Biochemist: Which surface of the target does this binder cover? The target is Vank5 from Ichnoviriform, possibly just one domain of it, and the binder is a nanobody.

Target sequence: MTNSQIAKLFAKNPITGDTIFHELADAGSVPLLKRIRETIDGPYDSIINELNFHGLTCIHVAVKLHRGLHAIQVLELLVEMGADLNAPDNLSGATVLHDTVWYEDRELATWLCQQPHINLDARRWDGVTAYQMASMEQNKRMKEILHSHGASCEQPPEPKTPSSGTSH

Starting nanobody: QVQLQESGGGLVQPGGSLRLSCAASGSISGLYEAGWYRQAPGKQREPVAISFSGGTTKYAEPVKGRFTISRDNAQNKVYLQMNSLKPEDTAVYYCWLDIRSEPLISWGQGTQVTVSS

The predicted pose of the binder on its target:
Amino acid sequence: MTNSQIAKLFAKNPITGDTIFHELADAGSVPLLKRIRETIDGPYDSIINELNFHGLTCIHVAVKLHRGLHAIQVLELLVEMGADLNAPDNLSGATVLHDTVWYEDRELATWLCQQPHINLDARRWDGVTAYQMASMEQNKRMKEILHSHGASCEQPPEPKTPSSGTSH
Amino acid sequence: QVQLQESGGGLVQPGGSLRLSCAASGSISGLYEAGWYRQAPGKQREPVAISFSGGTTKYAEPVKGRFTISRDNAQNKVYLQMNSLKPEDTAVYYCWLDIRSEPLISWGQGTQVTVSS
Repeated sequence: MTNSQIAKLFAKNPITGDTIFHELADAGSVPLLKRIRETIDGPYDSIINELNFHGLTCIHVAVKLHRGLHAIQVLELLVEMGADLNAPDNLSGATVLHDTVWYEDRELATWLCQQPHINLDARRWDGVTAYQMASMEQNKRMKEILHSHGASCEQPPEPKTPSSGTSH
Repeated sequence: QVQLQESGGGLVQPGGSLRLSCAASGSISGLYEAGWYRQAPGKQREPVAISFSGGTTKYAEPVKGRFTISRDNAQNKVYLQMNSLKPEDTAVYYCWLDIRSEPLISWGQGTQVTVSS
């Protein structure tokens, strides 16, 4: 393929800011993702980790729209193509692990916990980890999945004490 | 699919206040996260205020102490109280909601806030 053909394929949608990877993640299209990988040489690193205008990476789109084995199949291809499983969104700083725990997708959560270099203790902008979310939601099974794969069991952050006299 | 409608924008003098409202077309029970972002002419969208699962809130540095996000599940609304407004707060303001039962984050159409001297 020529550089011009590649540039047109990877152009962002002017309304949504989506790359082709956001669109394929939305559709959940494993065959088209495989076709992109087969027909266009990488690296994809700068494109596949871009945020759309809604503050989402393509893997965040995949996790929000798909569940279980299907979400895993989409994520496997995106990660093979350079997607960063530890990338925060630009909405709350949540990673796909946070979102997966919130959506109670046990199969996907298990798969994410098994991935190389997954940051099980990633924090949103409020300082909260996926384990702490599961704890606040009283989700015993999700806590067990996270803990059994090495997530810290730290309690959720407490409110700041008044500056006038309490311990730090 | 939940639809959002922002309201409460308008023209205000510096130092004034506005309260933005984001009305959802359906229940916001199961709300994961909600927030407001803004886009000024010629700039990228930026986060303004976030309400997290668990009840904590965070604000962009330029608005800390002036803006307050809140939500009312009974009325299916999210609010942004904006005090001590400055000309640099001039933008279109958008709300967003992430609800467990919806496949996508819901986005509003935006409401214009103009702060002029």

Structural biologist: It covers a patch of helices and loops where the target's Leu91, Trp102, Tyr103 and Trp125 lie among charged residues such as Lys64, Glu104, Arg124, Asp126 and Glu137. All three of the nanobody's CDR loops take part, along with some framework. Numbering runs sequentially along each chain, with no antibody scheme. Every structure, and every rise, fall or lack of change in binding, is a computational estimate rather than a measurement.

Biochemist: Call the best design so far the template. What happens in the first round, with Glu33→Gly in the binder's CDR1?

Structural biologist: Glu33 forms a salt bridge with target Arg124 and a hydrogen bond to Ser92, but lies near the similarly charged Asp89. Computed binding stays about level. Glycine makes no steady contact, and hydrogen bonds from the binder's Ser53 backbone and Thr56 disappear. Relief from repulsion may offset those losses.

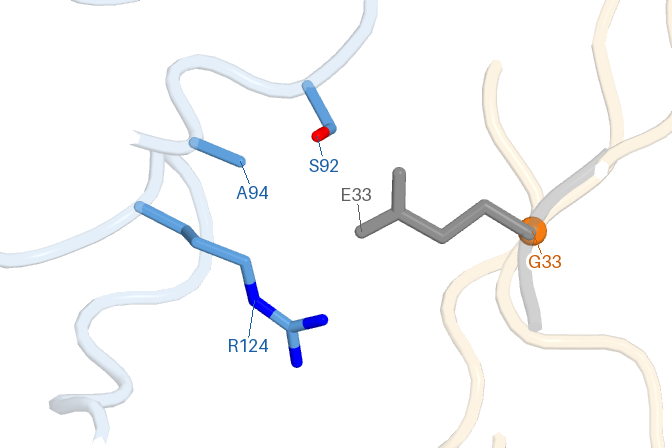
Binder Glu33→Gly, with the old side chain in gray, the new residue in orange, and target Ser92, Ala94 and Arg124 in blue. Throughout, dashed lines are the polar contacts of just the one model drawn; the description keeps to bonds found in a majority of the models.

Biochemist: What about Phe52→Tyr in CDR2?

Structural biologist: Phe52 rests against target Ser92, Arg124, Trp125 and Asp126. There is little change in computed binding. Tyrosine adds a hydrogen bond to the Ser92 backbone but leaves Trp125, while binder Ser53 loses its hydrogen bonds to target Arg124. It looks like an even trade.

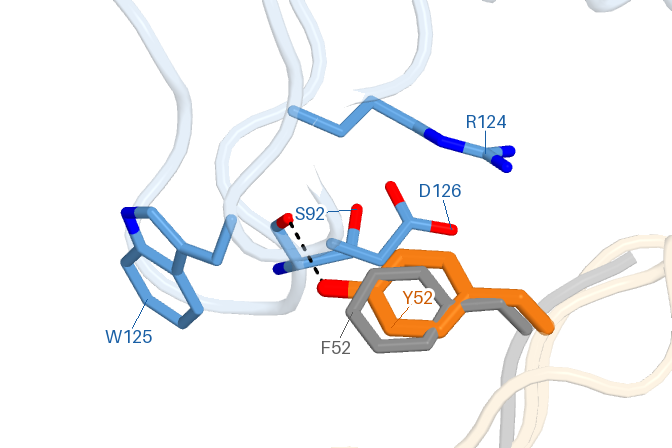
Binder Phe52→Tyr beside target Ser92, Arg124, Trp125 and Asp126.

Biochemist: And Lys58→Asp, further along that loop?

Structural biologist: Lys58 lies against target Trp125. Reversing the charge leaves computed binding much as it was. Aspartate only grazes the ring, which suggests that the lysine contact contributes little.

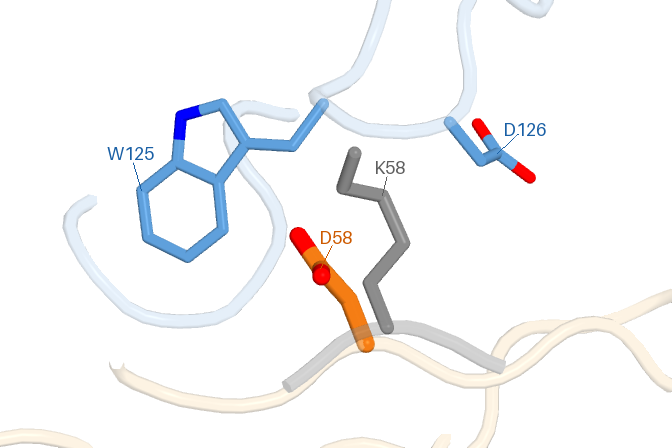
Binder Lys58→Asp with target Trp125 and Asp126.

Biochemist: How does Phe52→Thr fare?

Structural biologist: This removes the ring that meets target Ser92 and the loop from Arg124 to Asp126. Computed binding holds roughly steady. Threonine keeps only Ser92, and the nanobody shifts, losing its Glu33 salt bridge and Ile50 packing. New contacts may compensate: binder Gly30, Tyr32 and Tyr37 reach target Trp102, Tyr103 and His54, respectively.

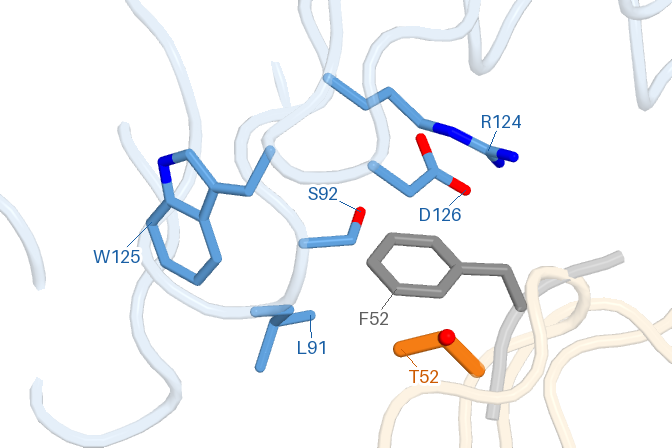
Binder Phe52→Thr among target Leu91, Ser92, Arg124, Trp125 and Asp126.

Biochemist: What does Pro103→Ser do in CDR3?

Structural biologist: The binder's proline sits against target Leu65. The substitution makes no real difference to computed binding. Serine just brushes target Lys64, so the proline ring seems dispensable in this template.

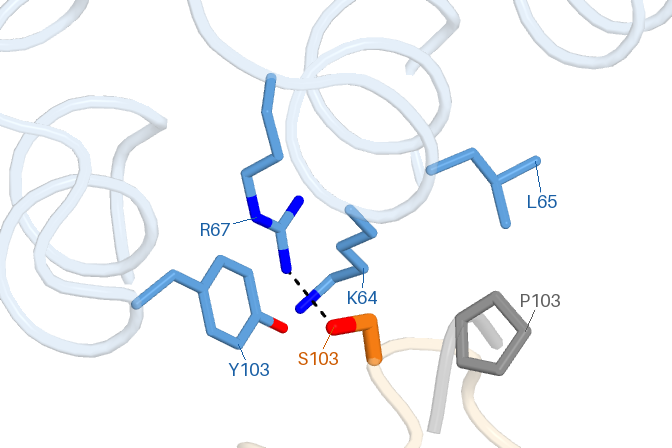
Binder Pro103→Ser near target Lys64, Leu65, Arg67 and Tyr103.

Biochemist: And Phe52→Arg?

Structural biologist: The template is still the starting design, with its ring against target Ser92, Arg124, Trp125 and Asp126. Computed binding goes down sharply. No reliable binding arrangement emerges, so the new contacts are unknown. A positive charge beside target Arg124 is a plausible cause.

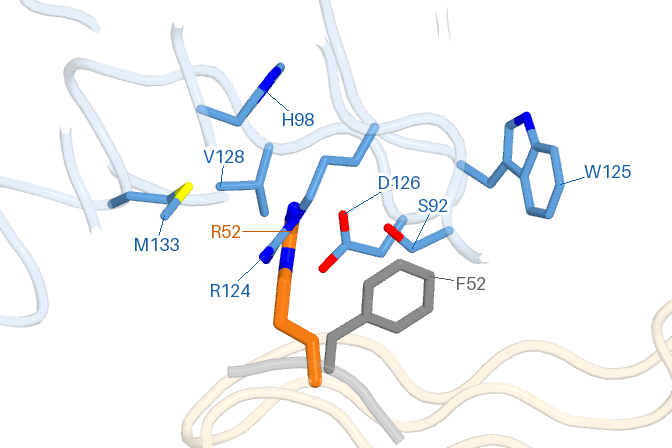
Binder Phe52→Arg laid onto the template's pose, with target Ser92, Arg124, Trp125 and Asp126.

Biochemist: Back in CDR1, what comes of Tyr32→Met?

Structural biologist: Tyr32 hydrogen-bonds to target Asp99 and presses against it, Trp102 and Met133. Computed binding is essentially unchanged. Methionine retains the Trp102 and Met133 contacts but not Asp99, and hydrogen bonds from the binder's Ser53 backbone and Thr56 drop out. The bond to target Asp99 appears unnecessary.

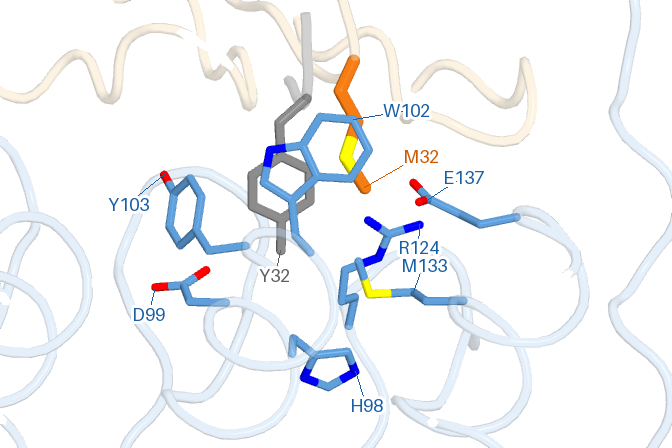
Binder Tyr32→Met with target Asp99, Trp102, Arg124 and Met133.

Biochemist: And Tyr32→Phe at the same position?

Structural biologist: That removes just the hydroxyl bonded to target Asp99, from a ring that also meets Trp102 and Met133. Computed binding goes up, and this becomes the template. Phenylalanine only skims Trp102, but the nanobody repositions. Binder Arg45 hydrogen-bonds to the target's Phe53 backbone, binder Asp98 bonds to target Trp102, and binder Pro47 meets target Asn90. Binder Glu33 leaves both the repulsive Asp89 and its partner Ser92 on the target, and binder Phe52 leaves target Trp125. The gain probably comes from this rearrangement more than from the new ring's own contacts.

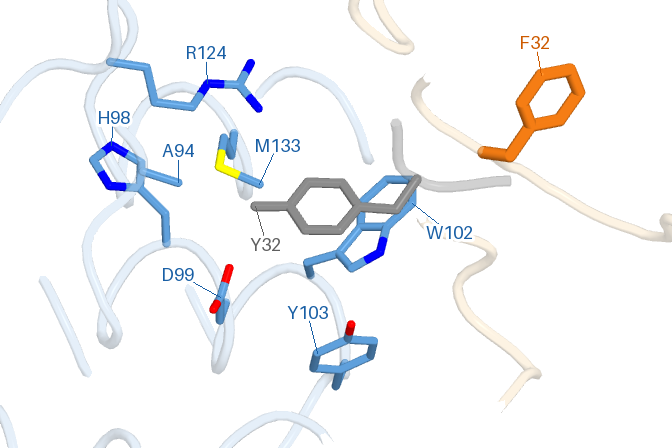
Binder Tyr32→Phe with target Asp99, Trp102, Tyr103 and Met133.

Biochemist: With Phe32 carried forward, what does Phe52→Asp do?

Structural biologist: Phe52 now touches target Ser92, Arg124 and Asp126. Down goes computed binding, by a large margin. Aspartate keeps the Ser92 contact but puts its negative charge near Asp126, and the shifted pose separates binder Pro47 from target Asn90. Repulsion on top of lost packing is the likely cost.

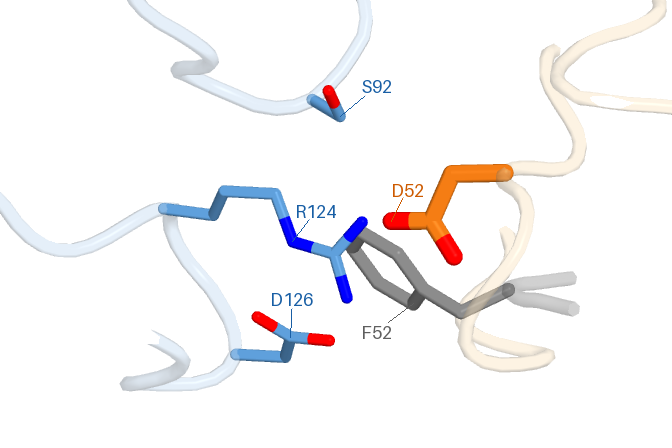
Binder Phe52→Asp beside target Ser92, Arg124 and Asp126.

Biochemist: How does Lys58→Asp behave on this template?

Structural biologist: Lys58 still leans on target Trp125. Again, computed binding hardly moves. Aspartate stays against Trp125 this time, in an adjusted pose that brings binder Trp107 onto target Leu91 and takes binder Asp98 away from target Asp99. Both changes look helpful, so the contacts don't explain the flat result.

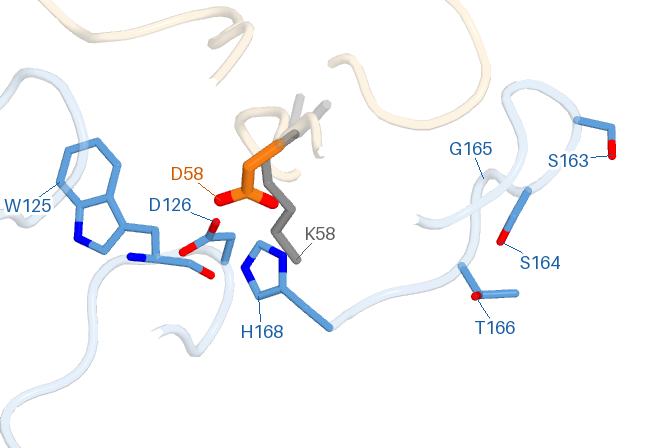
Binder Lys58→Asp with target Trp125, Asp126 and the stretch from Ser163 to Thr166.

Biochemist: What about the longer acid, Lys58→Glu?

Structural biologist: It replaces the same lysine on target Trp125, and computed binding remains about the same. Glutamate reaches both Trp125 and Asp126. The pose shifts, with the same changes at binder Trp107 and Asp98, while binder Arg45 loses its hydrogen bond. Charge seems to matter little at position 58.

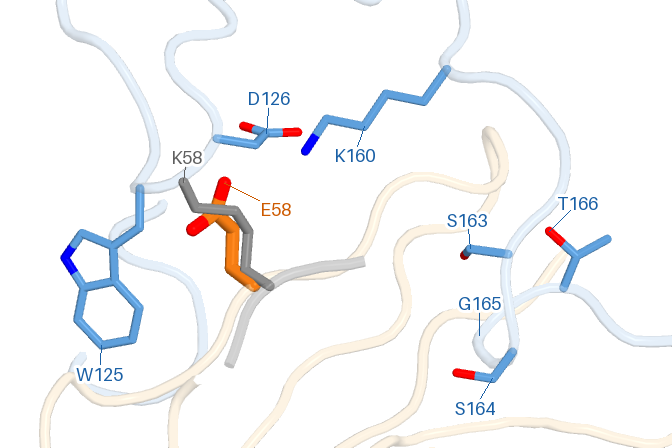
Binder Lys58→Glu near target Trp125, Asp126 and Lys160.

Biochemist: And Lys58→Tyr?

Structural biologist: Here a ring replaces the flexible chain lying on target Trp125. Computed binding goes up, so Tyr58 joins Phe32 in the template. Tyrosine also lies on Trp125, and as the pose adjusts, binder Thr56 hydrogen-bonds to target Asp126 and binder Arg100 settles against target Glu104. Binder Arg45 and Pro47 give up packing with target Phe53 and Asn90. The changes at binder Trp107 and Asp98 recur, but the acids produce those without benefit. An aromatic partner for the tryptophan, with the added Thr56 and Arg100 contacts, is the likelier explanation.

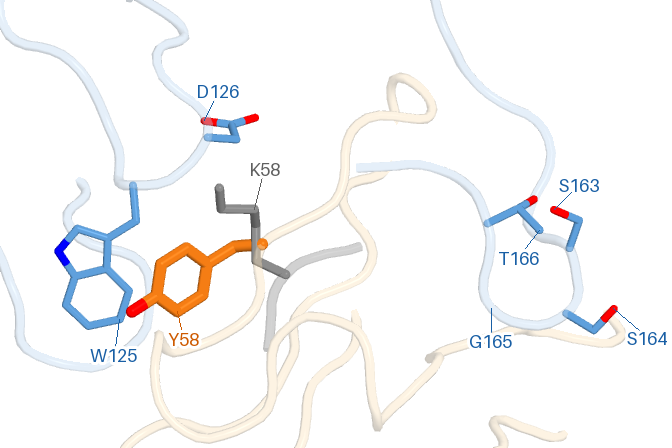
Binder Lys58→Tyr with target Trp125 and Asp126.

Biochemist: What happens next door with Thr57→Leu?

Structural biologist: This CDR2 threonine has only a glancing contact with target Asp126. Computed binding shows no clear change. Leucine brushes target Asp126 and Lys160, and is probably too peripheral for its extra hydrophobic surface to count.

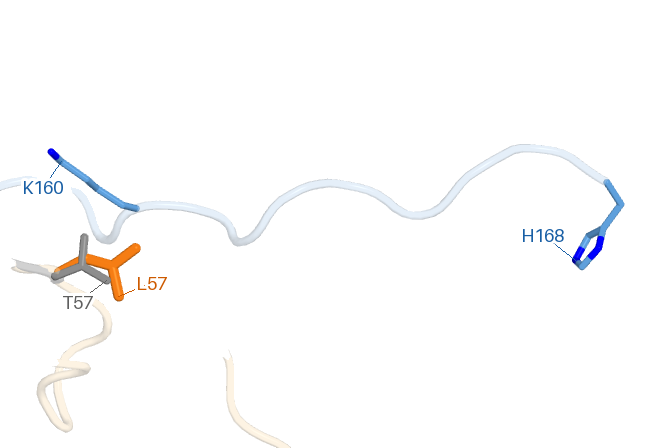
Binder Thr57→Leu near target Lys160 and His168.

Biochemist: And Gly54→Ser, also in CDR2?

Structural biologist: Gly54 is just within reach of target Met136 and Pro159. This round leaves computed binding about level. Serine makes the same faint contacts, while binder Thr56 and Arg100 lose packing against target Asp126 and Glu104, respectively. There seems to be room for a small side chain, but little reward.

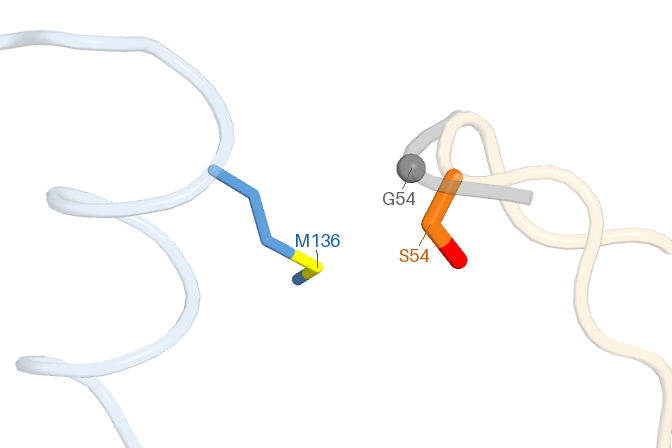
Binder Gly54→Ser beside target Met136.

Biochemist: What does Ile105→Leu do in CDR3?

Structural biologist: Ile105 rests on target Lys64. With leucine, computed binding goes up, and the template takes on this substitution too. Leu105 itself has no persistent target contact. Instead, binder Pro103 settles against target Lys64 and Tyr103, and the binder's framework Tyr37 hydrogen-bonds to the backbone of target Leu91. Moving the side chain's branch point away from the backbone may let CDR3 seat its other residues better.

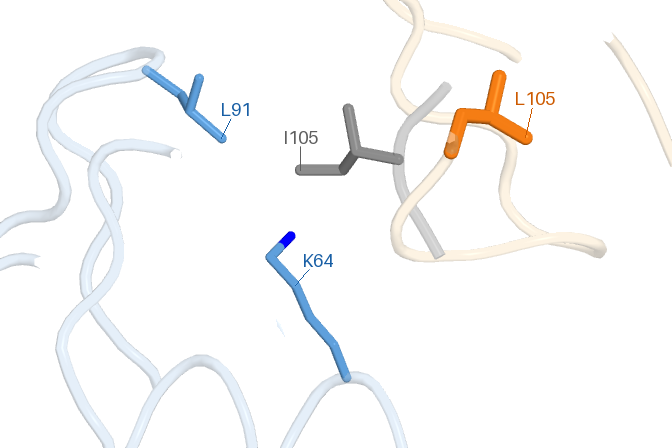
Binder Ile105→Leu with target Lys64 and Leu91.

Biochemist: How does Phe52→Lys fare on that template?

Structural biologist: The ring still covers target Ser92, Arg124 and Asp126. Computed binding goes down steeply. Lysine hydrogen-bonds to Ser92 and lies along Ser92 and Arg124, bringing two positive charges together. Since arginine and aspartate also do badly, while tyrosine and threonine are tolerated, this spot between the target's Arg124 and Asp126 appears to reject either charge.

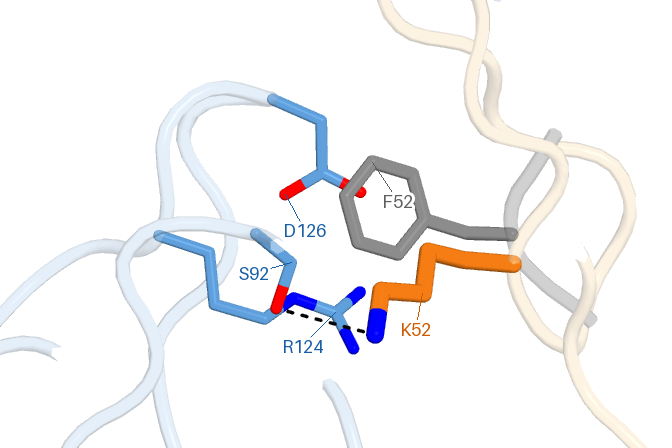
Binder Phe52→Lys beside target Ser92, Arg124 and Asp126.

Biochemist: And Arg100→Asp in CDR3?

Structural biologist: Arg100 forms salt bridges with target Glu104 and Glu137, lies against Trp102 and hydrogen-bonds to its backbone. The substitution sends computed binding down. Aspartate scarcely reaches target Trp102 and Tyr103. Binder Leu31 and Glu33 lose their packing on that tryptophan, and binder Asp98 its hydrogen bond to it. Binder Phe32 gains contact with target Trp102 and Met133, apparently too little to replace a positive charge facing two glutamates.

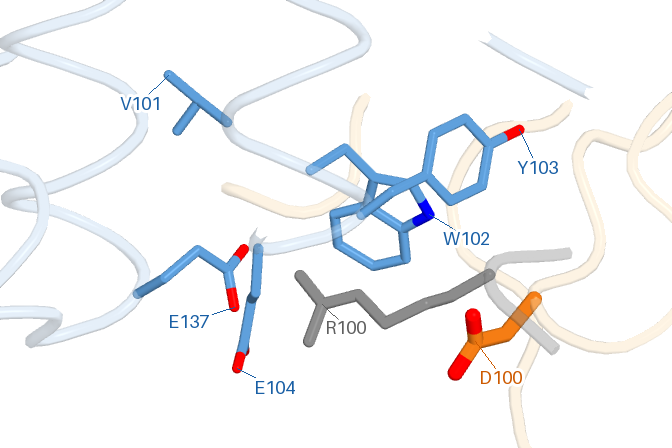
Binder Arg100→Asp with target Trp102, Tyr103, Glu104 and Glu137.

Biochemist: Which design comes out best overall?

Structural biologist: The one carrying Tyr32→Phe, Lys58→Tyr and Ile105→Leu. Its computed binding is far above that of the starting nanobody, and its interface is predicted with confidence.

Final sequence: QVQLQESGGGLVQPGGSLRLSCAASGSISGLFEAGWYRQAPGKQREPVAISFSGGTTYYAEPVKGRFTISRDNAQNKVYLQMNSLKPEDTAVYYCWLDIRSEPLLSWGQGTQVTVSS

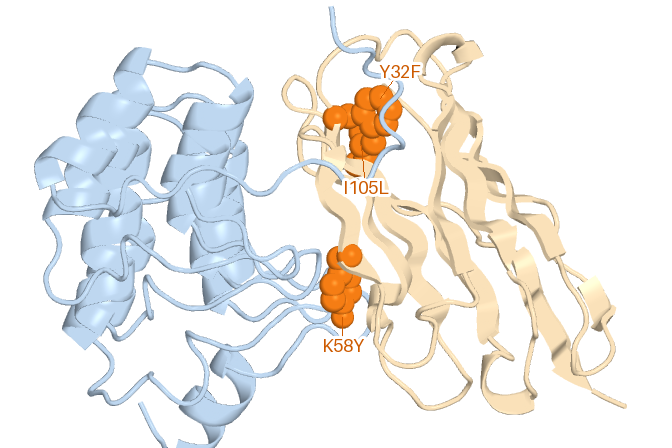
The whole final complex, with the target in pale blue, the binder in pale orange, and binder Phe32, Tyr58 and Leu105 as orange spheres.

Biochemist: So what does this target want from a binder?

Structural biologist: The predictions favor covering its exposed hydrophobic side chains. Target Trp125 takes an aromatic residue at binder position 58, tyrosine here, alongside Pro47 and Ile50. Target Leu91 is met by binder Tyr37, Trp96 and Trp107, and target Trp102 by residues from all three CDRs, though many of those positions are never varied.

They also favor a long, positive side chain at binder position 100, facing target Glu104 and Glu137. Binder Asp98 and Glu33 pair with target Lys64 and Arg124, respectively, although Glu33 is dispensable in the starting design. Phenylalanine at binder position 32 and leucine at 105 are preferred, apparently for how they let other residues sit.

Binder position 52 calls for an uncharged side chain: phenylalanine serves, as do tyrosine and threonine in the starting design. What the predictions say to avoid is a charge of either sign there, or an aspartate in place of binder Arg100.